The target is prefoldin subunit alpha from Picrophilus torridus: MAGNNISGEELIEQANYMKSLIDSLNSRIASLSATLSEANQTLSFLKDNESDNSKQLRIMIGSGIYADATIKKDKFIVPVGSGVFIEEERERTIKRLSENLKDLNDSINRLNQQKKELENNYNMLLMQIQELDNNVRQS

The starting binder is a nanobody (VHH): EVQLVESGGGLVQAGGSLGLSCSASGLTLIPLFMGWYRQAPGKQREFVARISLIGSPKYADTVKGRFTISRDNAKNTVYLQMNSLKPEDTAVYYCSSINVPLTQYWGQGTLVTVSS

Predicted structure:
Amino acid sequence: MAGNNISGEELIEQANYMKSLIDSLNSRIASLSATLSEANQTLSFLKDNESDNSKQLRIMIGSGIYADATIKKDKFIVPVGSGVFIEEERERTIKRLSENLKDLNDSINRLNQQKKELENNYNMLLMQIQELDNNVRQS
Amino acid sequence: EVQLVESGGGLVQAGGSLGLSCSASGLTLIPLFMGWYRQAPGKQREFVARISLIGSPKYADTVKGRFTISRDNAKNTVYLQMNSLKPEDTAVYYCSSINVPLTQYWGQGTLVTVSS
């Protein structure tokens, strides 16, 4: 049952605010999904090196200039937070990244559930705004 | 289940001040509006104040300039600061919320008595 003293303009303001919350959730999901995609590509690179004897890559050294480089694939320099990096064995790096992927997926799933609930409420509010507008036209 | 719990009621001298609060629980989303109604003995429940999700307040004419409503969306809590209280303000004050779908919920009320 709608409140008798609530204007259509007030409801539209609330709907606009709910839309902004949905947009914020979409932005967070997009950002985490991009991080997830990057992590998957990195994991594929780390695992694919077991199929090659050696792999030359082209690395940009600046000003659009590239040099051939060979990657040594037994240890990697990895970030551990707060601007700190450590040297880590390949298999440990694979394991750490795989665990981070799981946490990213869990976060994305939670945010998608929150978005679905908010979208349902937003759509119901829009329907009720339309109903209120119809009643005003009849009076 | 949605529950609204008021606190802060009591006895106060005319001209005094009193602050009410109300916490909402059992909600999946922030209420669109939270507010206060009051009912004096032998009278019908009347609107006092409400505040929207964005923070836009609305007041009954009888309390404008004396009462201030505010809201903490993170806590699902609404506050009513009542200043310059008059004996006519004596009533049971009820917390209310309006959610989606537009459904109004009520607390059990807190008594405010203003003595002359």

The site combines the target's N-terminal loop, M1 to I6, with helical stretches from E10 to M18 and L118 to L132. Initially, the binder's CDR2 faces the loop and the first stretch, while CDR1 and CDR3 reach both stretches. Residues are numbered sequentially along each chain, not by an antibody scheme. Every structure here is computed, and every statement about binding is inferred from those models without measurement. Each mutant is compared with the parent sequence, the best design up to that point.

The I54S mutant is expected to be a much stronger binder. In CDR2, isoleucine rests against target E13, Q14 and Y17. Serine keeps the Y17 contact and forms side-chain and backbone hydrogen bonds with Q14, while binder S52 settles against target Q14 and binder F47 against target N4. A small polar side chain probably lets the loop fit closely around the glutamine. This becomes the parent sequence.

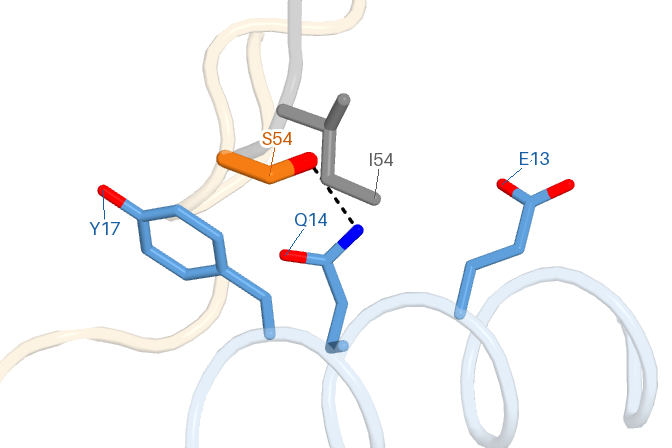
I54S beside target E13, Q14 and Y17, with the old side chain gray, the new one orange and target residues blue. In every panel, a dashed line is a polar contact in that particular model; the text counts only contacts that most of the models share.

With S52N, predicted binding is about the same. This CDR2 residue trades a hydrogen bond to target Q14 for one to E10 and still lies against Q14. One polar contact seems to substitute for another, and the parent sequence stays.

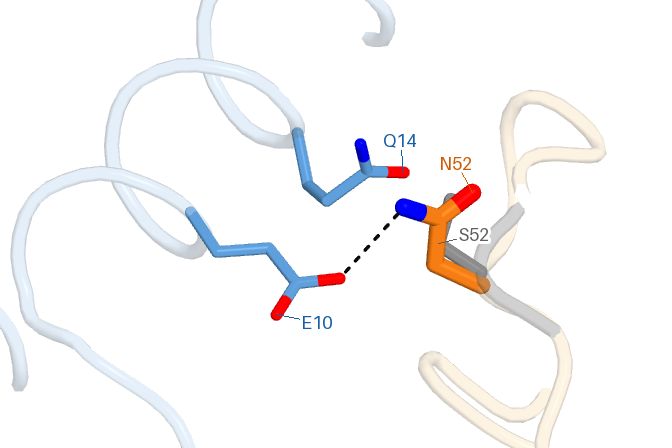
S52N with target E10 and Q14.

S54K is expected to give a weaker binder. Lysine forms a salt bridge with target E13 and retains the backbone hydrogen bond to Q14, but serine's side-chain bond disappears, as does the contact of binder L32 with Q14. The new charge pair apparently cannot repay a poorer fit around the glutamine.

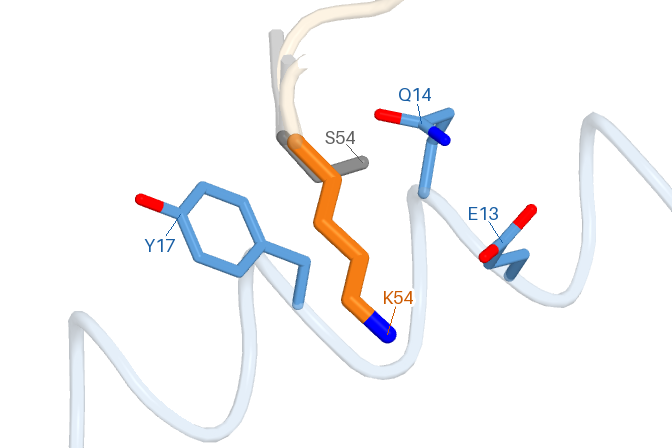
S54K with target E13, Q14 and Y17.

For R50T/L102R, the expectation is a much weaker binder. In CDR2, threonine loses arginine's salt bridge to target E10, its packing against I6 and its hydrogen bonds to the N4 and N5 backbone. In CDR3, R102 pairs with target E131 and abandons leucine's contacts with L11 and Q128. Binder K58 takes over the E10 salt bridge, seemingly to little avail. The effects of the two replacements cannot be separated.

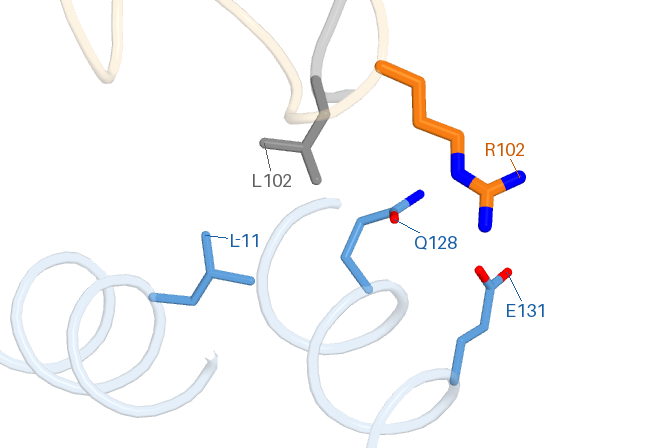
L102R with target L11, Q128 and E131.

L102G alone is expected to weaken the binder. Glycine has no side chain to lay against target L11 and Q128, and the losses spread: binder L32 leaves target Q14, and binder V100 leaves target L125. Although binder P101 now meets L125, a sizeable nonpolar residue at 102 appears to help seat the interface.

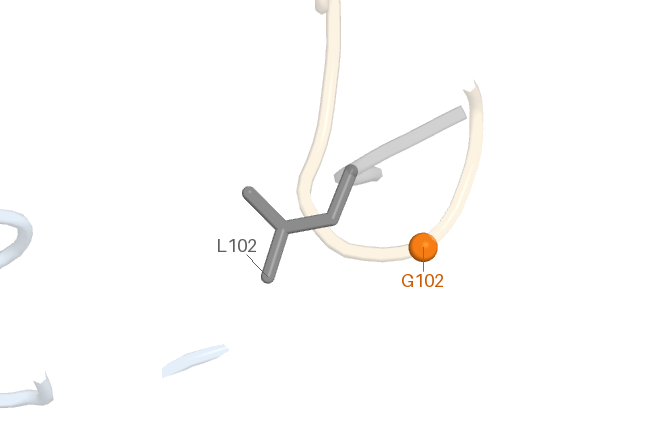
L102G, with the old binder superimposed on the new pose.

A much weaker binder is expected from L32H. This CDR1 leucine spans the two helical stretches, touching target Q14 and L125. With histidine, the binder cannot be placed reliably. A rigid, polar ring may be ill suited to the space that leucine fills.

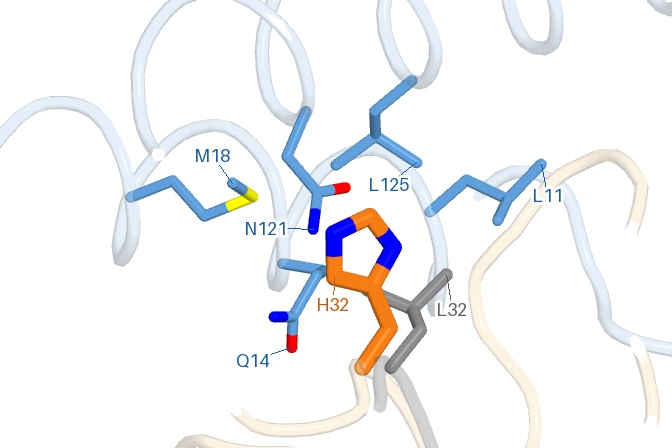
L32H amid target L11, Q14, M18, N121 and L125.

The F33T mutant is expected to be a far weaker binder. The CDR1 phenylalanine lies against target I6, whereas the threonine mutant yields no trustworthy arrangement of the complex. Loss of nonpolar cover for the target's loop is a plausible contributor.

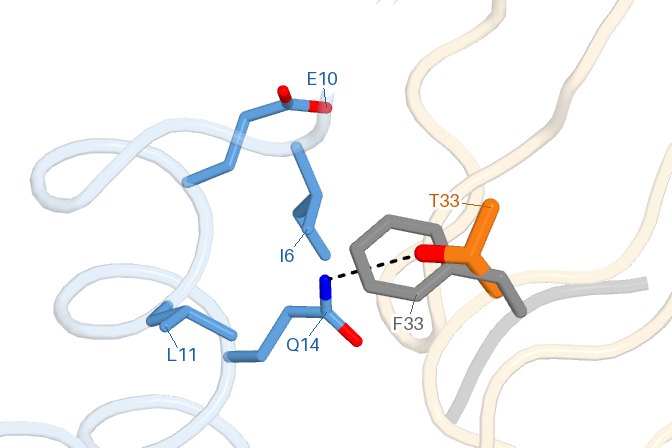
F33T with target I6, E10, L11 and Q14.

Together, S56R/P101L are expected to make a stronger binder. Serine 56 in CDR2 has no lasting target contact, but arginine reaches target E13 and forms a salt bridge. In CDR3, leucine exchanges proline's backbone hydrogen bond to target Q128 for packing against M124 and Q128. Binder I30 also engages target L118 and N121, while binder L29 releases N121 and binder R50 loses its bond to target N5. Either replacement could supply the gain, and both enter the parent sequence.

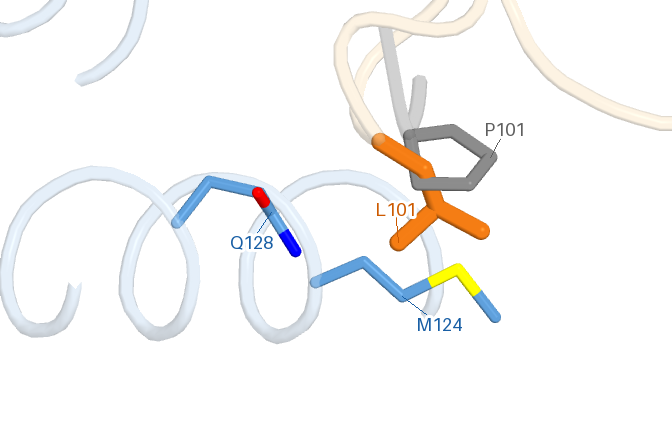
P101L with target M124 and Q128.

L101G/L102M is expected to be a comparable binder. Glycine only grazes target M124 and Q128, while methionine keeps the contact with L11 and adds Q128. Methionine may compensate for its neighbour, or the side chain at 101 may matter little. Neither replacement is kept.

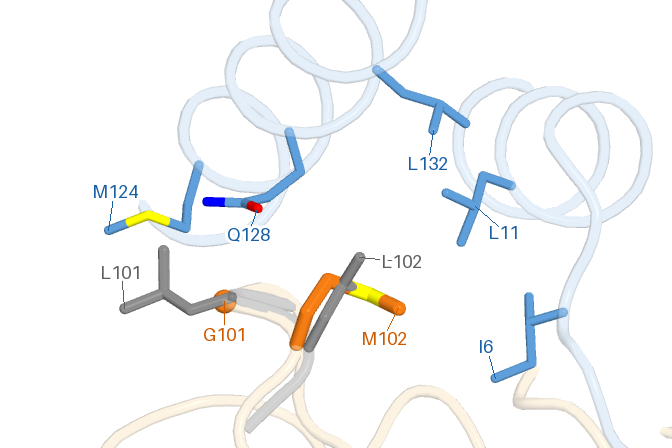
L101G/L102M with target I6, L11, M124, Q128 and L132.

S52T leaves expected binding essentially unchanged. Threonine preserves serine's hydroxyl group, along with its hydrogen bond and packing at target Q14, so the added methyl group appears to be tolerated. The parent sequence retains serine.

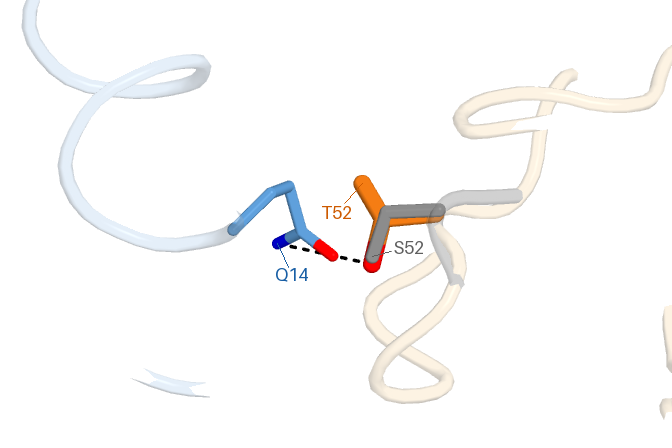
S52T beside target Q14.

The double mutant L29M/S52I is expected to be a weaker binder. Methionine in CDR1 touches target M124 just as leucine does. Isoleucine lies against target E13 and Q14 but lacks serine's hydrogen bond, and binder S54 loses its bonds to Q14 too. Although binder L32 gains a backbone bond there, the disrupted CDR2 network is a likely cause, with a contribution from L29M still possible.

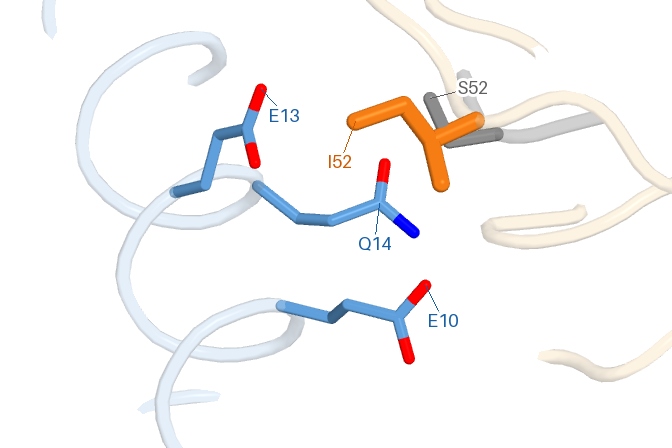
S52I with target E10, E13 and Q14.

With I30S/S52E, the binder is expected to be much weaker. In CDR1, serine gives up isoleucine's packing against target L118 and N121 and its backbone bond to N121, leaving only a glancing contact. Glutamate brings negative charge close to target E10 and E13, and binder S54 again loses its bonds to target Q14. Repulsion and lost contacts may both contribute.

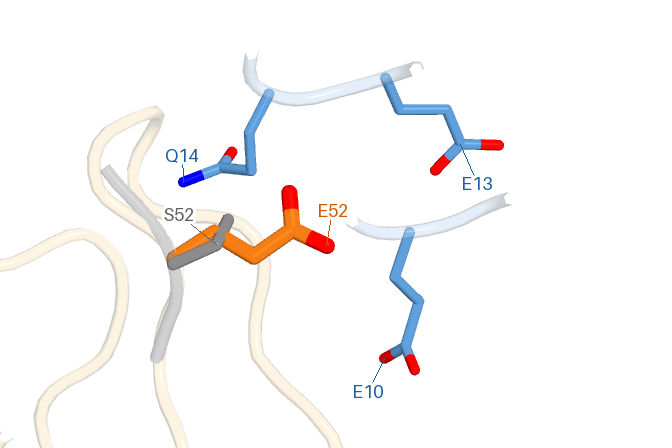
S52E with target E10, E13 and Q14.

S54W/V100L is expected to produce a far weaker binder. In the parent sequence, S54 bonds to target Q14, and V100 of CDR3 nestles among target M18, N121, M124 and L125. Both replacements add bulk, so crowding is conceivable at either place, but the modelled complex is too uncertain to show what happens.

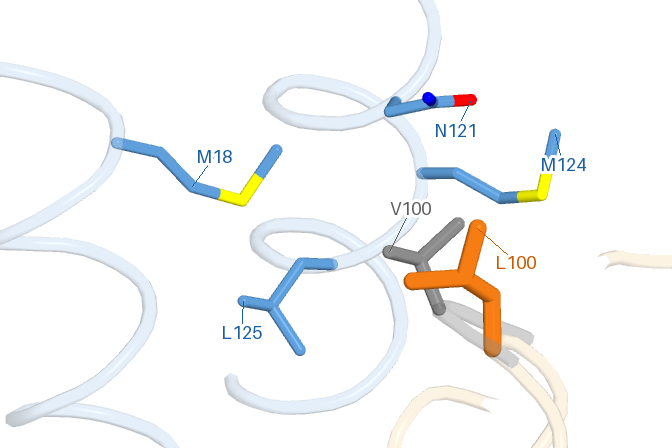
V100L amid target M18, N121, M124 and L125.

The R50L mutant is expected to be neither stronger nor weaker. Leucine forfeits the salt bridge to target E10 and the hydrogen bond to the N4 backbone, resting against I6 instead. Binder Y37, F47 and K58 all gain contacts with target N5, which may offset the loss. The salt bridge thus looks dispensable, though arginine stays in the parent sequence.

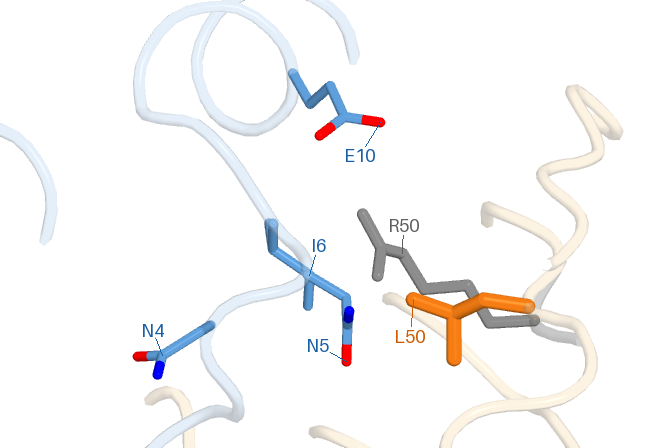
R50L with target N4, N5, I6 and E10.

From F33G, a weaker binder is expected. Removing the ring ends its contact with target I6, and binder L32, R50 and L101 lose contacts with target Q14, N4 and Q128, respectively. Phenylalanine seems to support the wider interface. The contacts do not explain why glycine costs less than threonine.

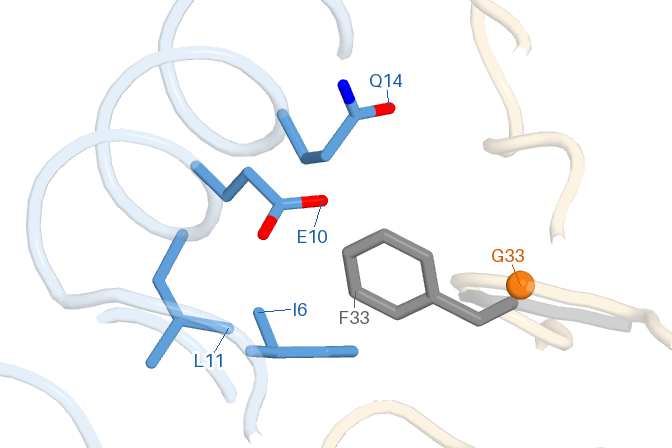
F33G with target I6, E10, L11 and Q14.

L32Y is expected to make the binder much weaker. Leucine's contacts with target Q14 and L125 give way to a complex with no dependable geometry. As with histidine, a bulky ring bearing a polar group probably fits poorly between the helices.

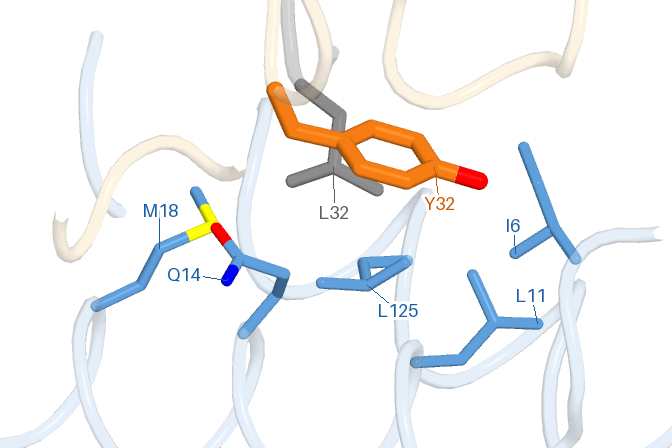
L32Y with target I6, L11, Q14, M18 and L125.

For L32F/S54N, a much weaker binder is predicted. Phenylalanine keeps leucine's partners and adds target L11 and M18, but binder L102 loses its hold on L11. Asparagine preserves serine's types of contact with target Q14 and Y17. The contacts alone hardly explain so large a decline. The other rings tried at 32 cast suspicion on phenylalanine, although asparagine cannot be cleared.

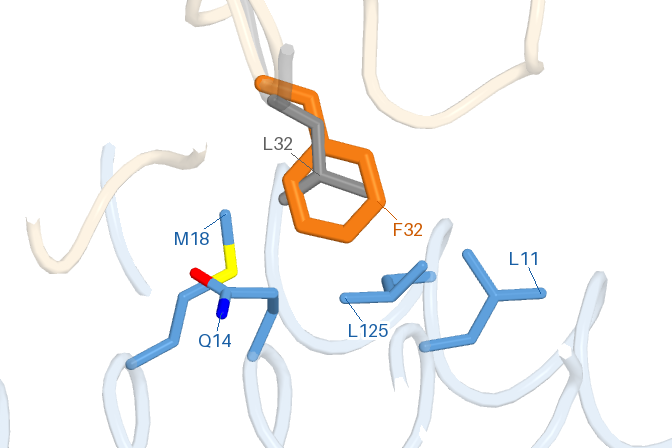
L32F with target L11, Q14, M18 and L125.

R50Y is expected to yield a binder of similar strength. Tyrosine replaces the salt bridge to target E10 with a hydrogen bond, drops the bond to N4 and leans against I6. Added packing may balance the lost polar contacts, and the parent sequence is unchanged.

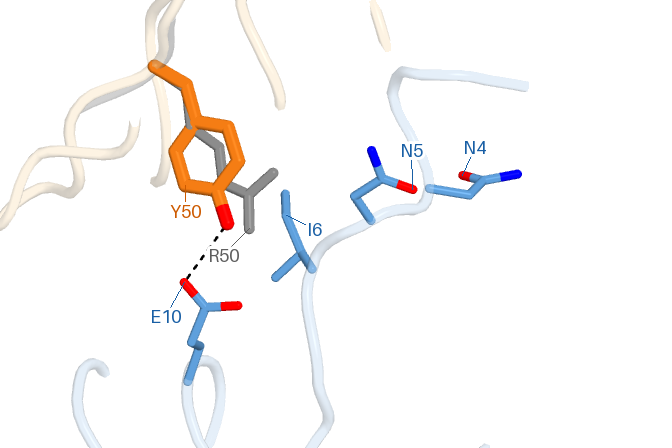
R50Y with target N4, N5, I6 and E10.

The best design overall is I54S/S56R/P101L. It is expected to be a much stronger binder than the starting nanobody, and its interface is modelled with moderate confidence.

Its sequence is: EVQLVESGGGLVQAGGSLGLSCSASGLTLIPLFMGWYRQAPGKQREFVARISLSGRPKYADTVKGRFTISRDNAKNTVYLQMNSLKPEDTAVYYCSSINVLLTQYWGQGTLVTVSS

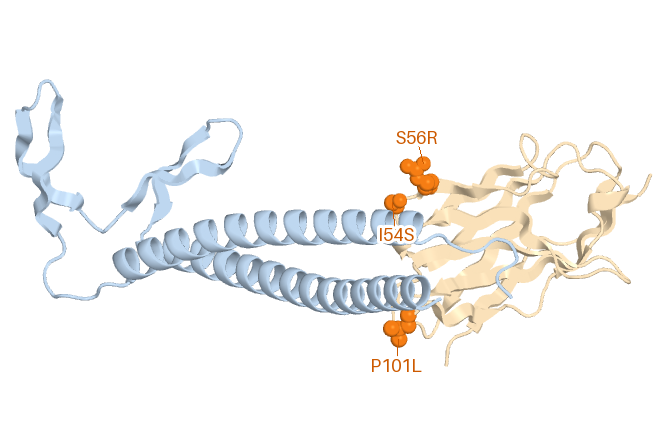
The whole final complex, with the target pale blue, the binder pale orange and the I54S, S56R and P101L side chains as orange spheres.

The predictions favor a binder that surrounds target Q14 with small hydrogen-bonding side chains: serine at 54, and serine or threonine at 52, where asparagine is also tolerated. Around this polar centre they favor nonpolar contacts, with binder L32 spanning target Q14 and L125, binder F33 covering target I6, and leucine or perhaps methionine at 102 meeting target L11. Binder I30 and V100 add packing against the helices, though neither is tested alone. Arginine at 56, facing target E13, and leucine at 101, facing target M124 and Q128, are favored as a pair. Position 50 accepts arginine, leucine or tyrosine.

The predictions disfavor rings at binder position 32, small residues at 33, glycine at 102, and isoleucine or lysine at 54. Double mutants also suggest avoiding isoleucine or glutamate at 52, the latter lying close to the target's acidic E10 and E13. In these models, a new salt bridge or extra packing does not pay when it comes at the cost of the hydrogen bonds between binder S54 and target Q14.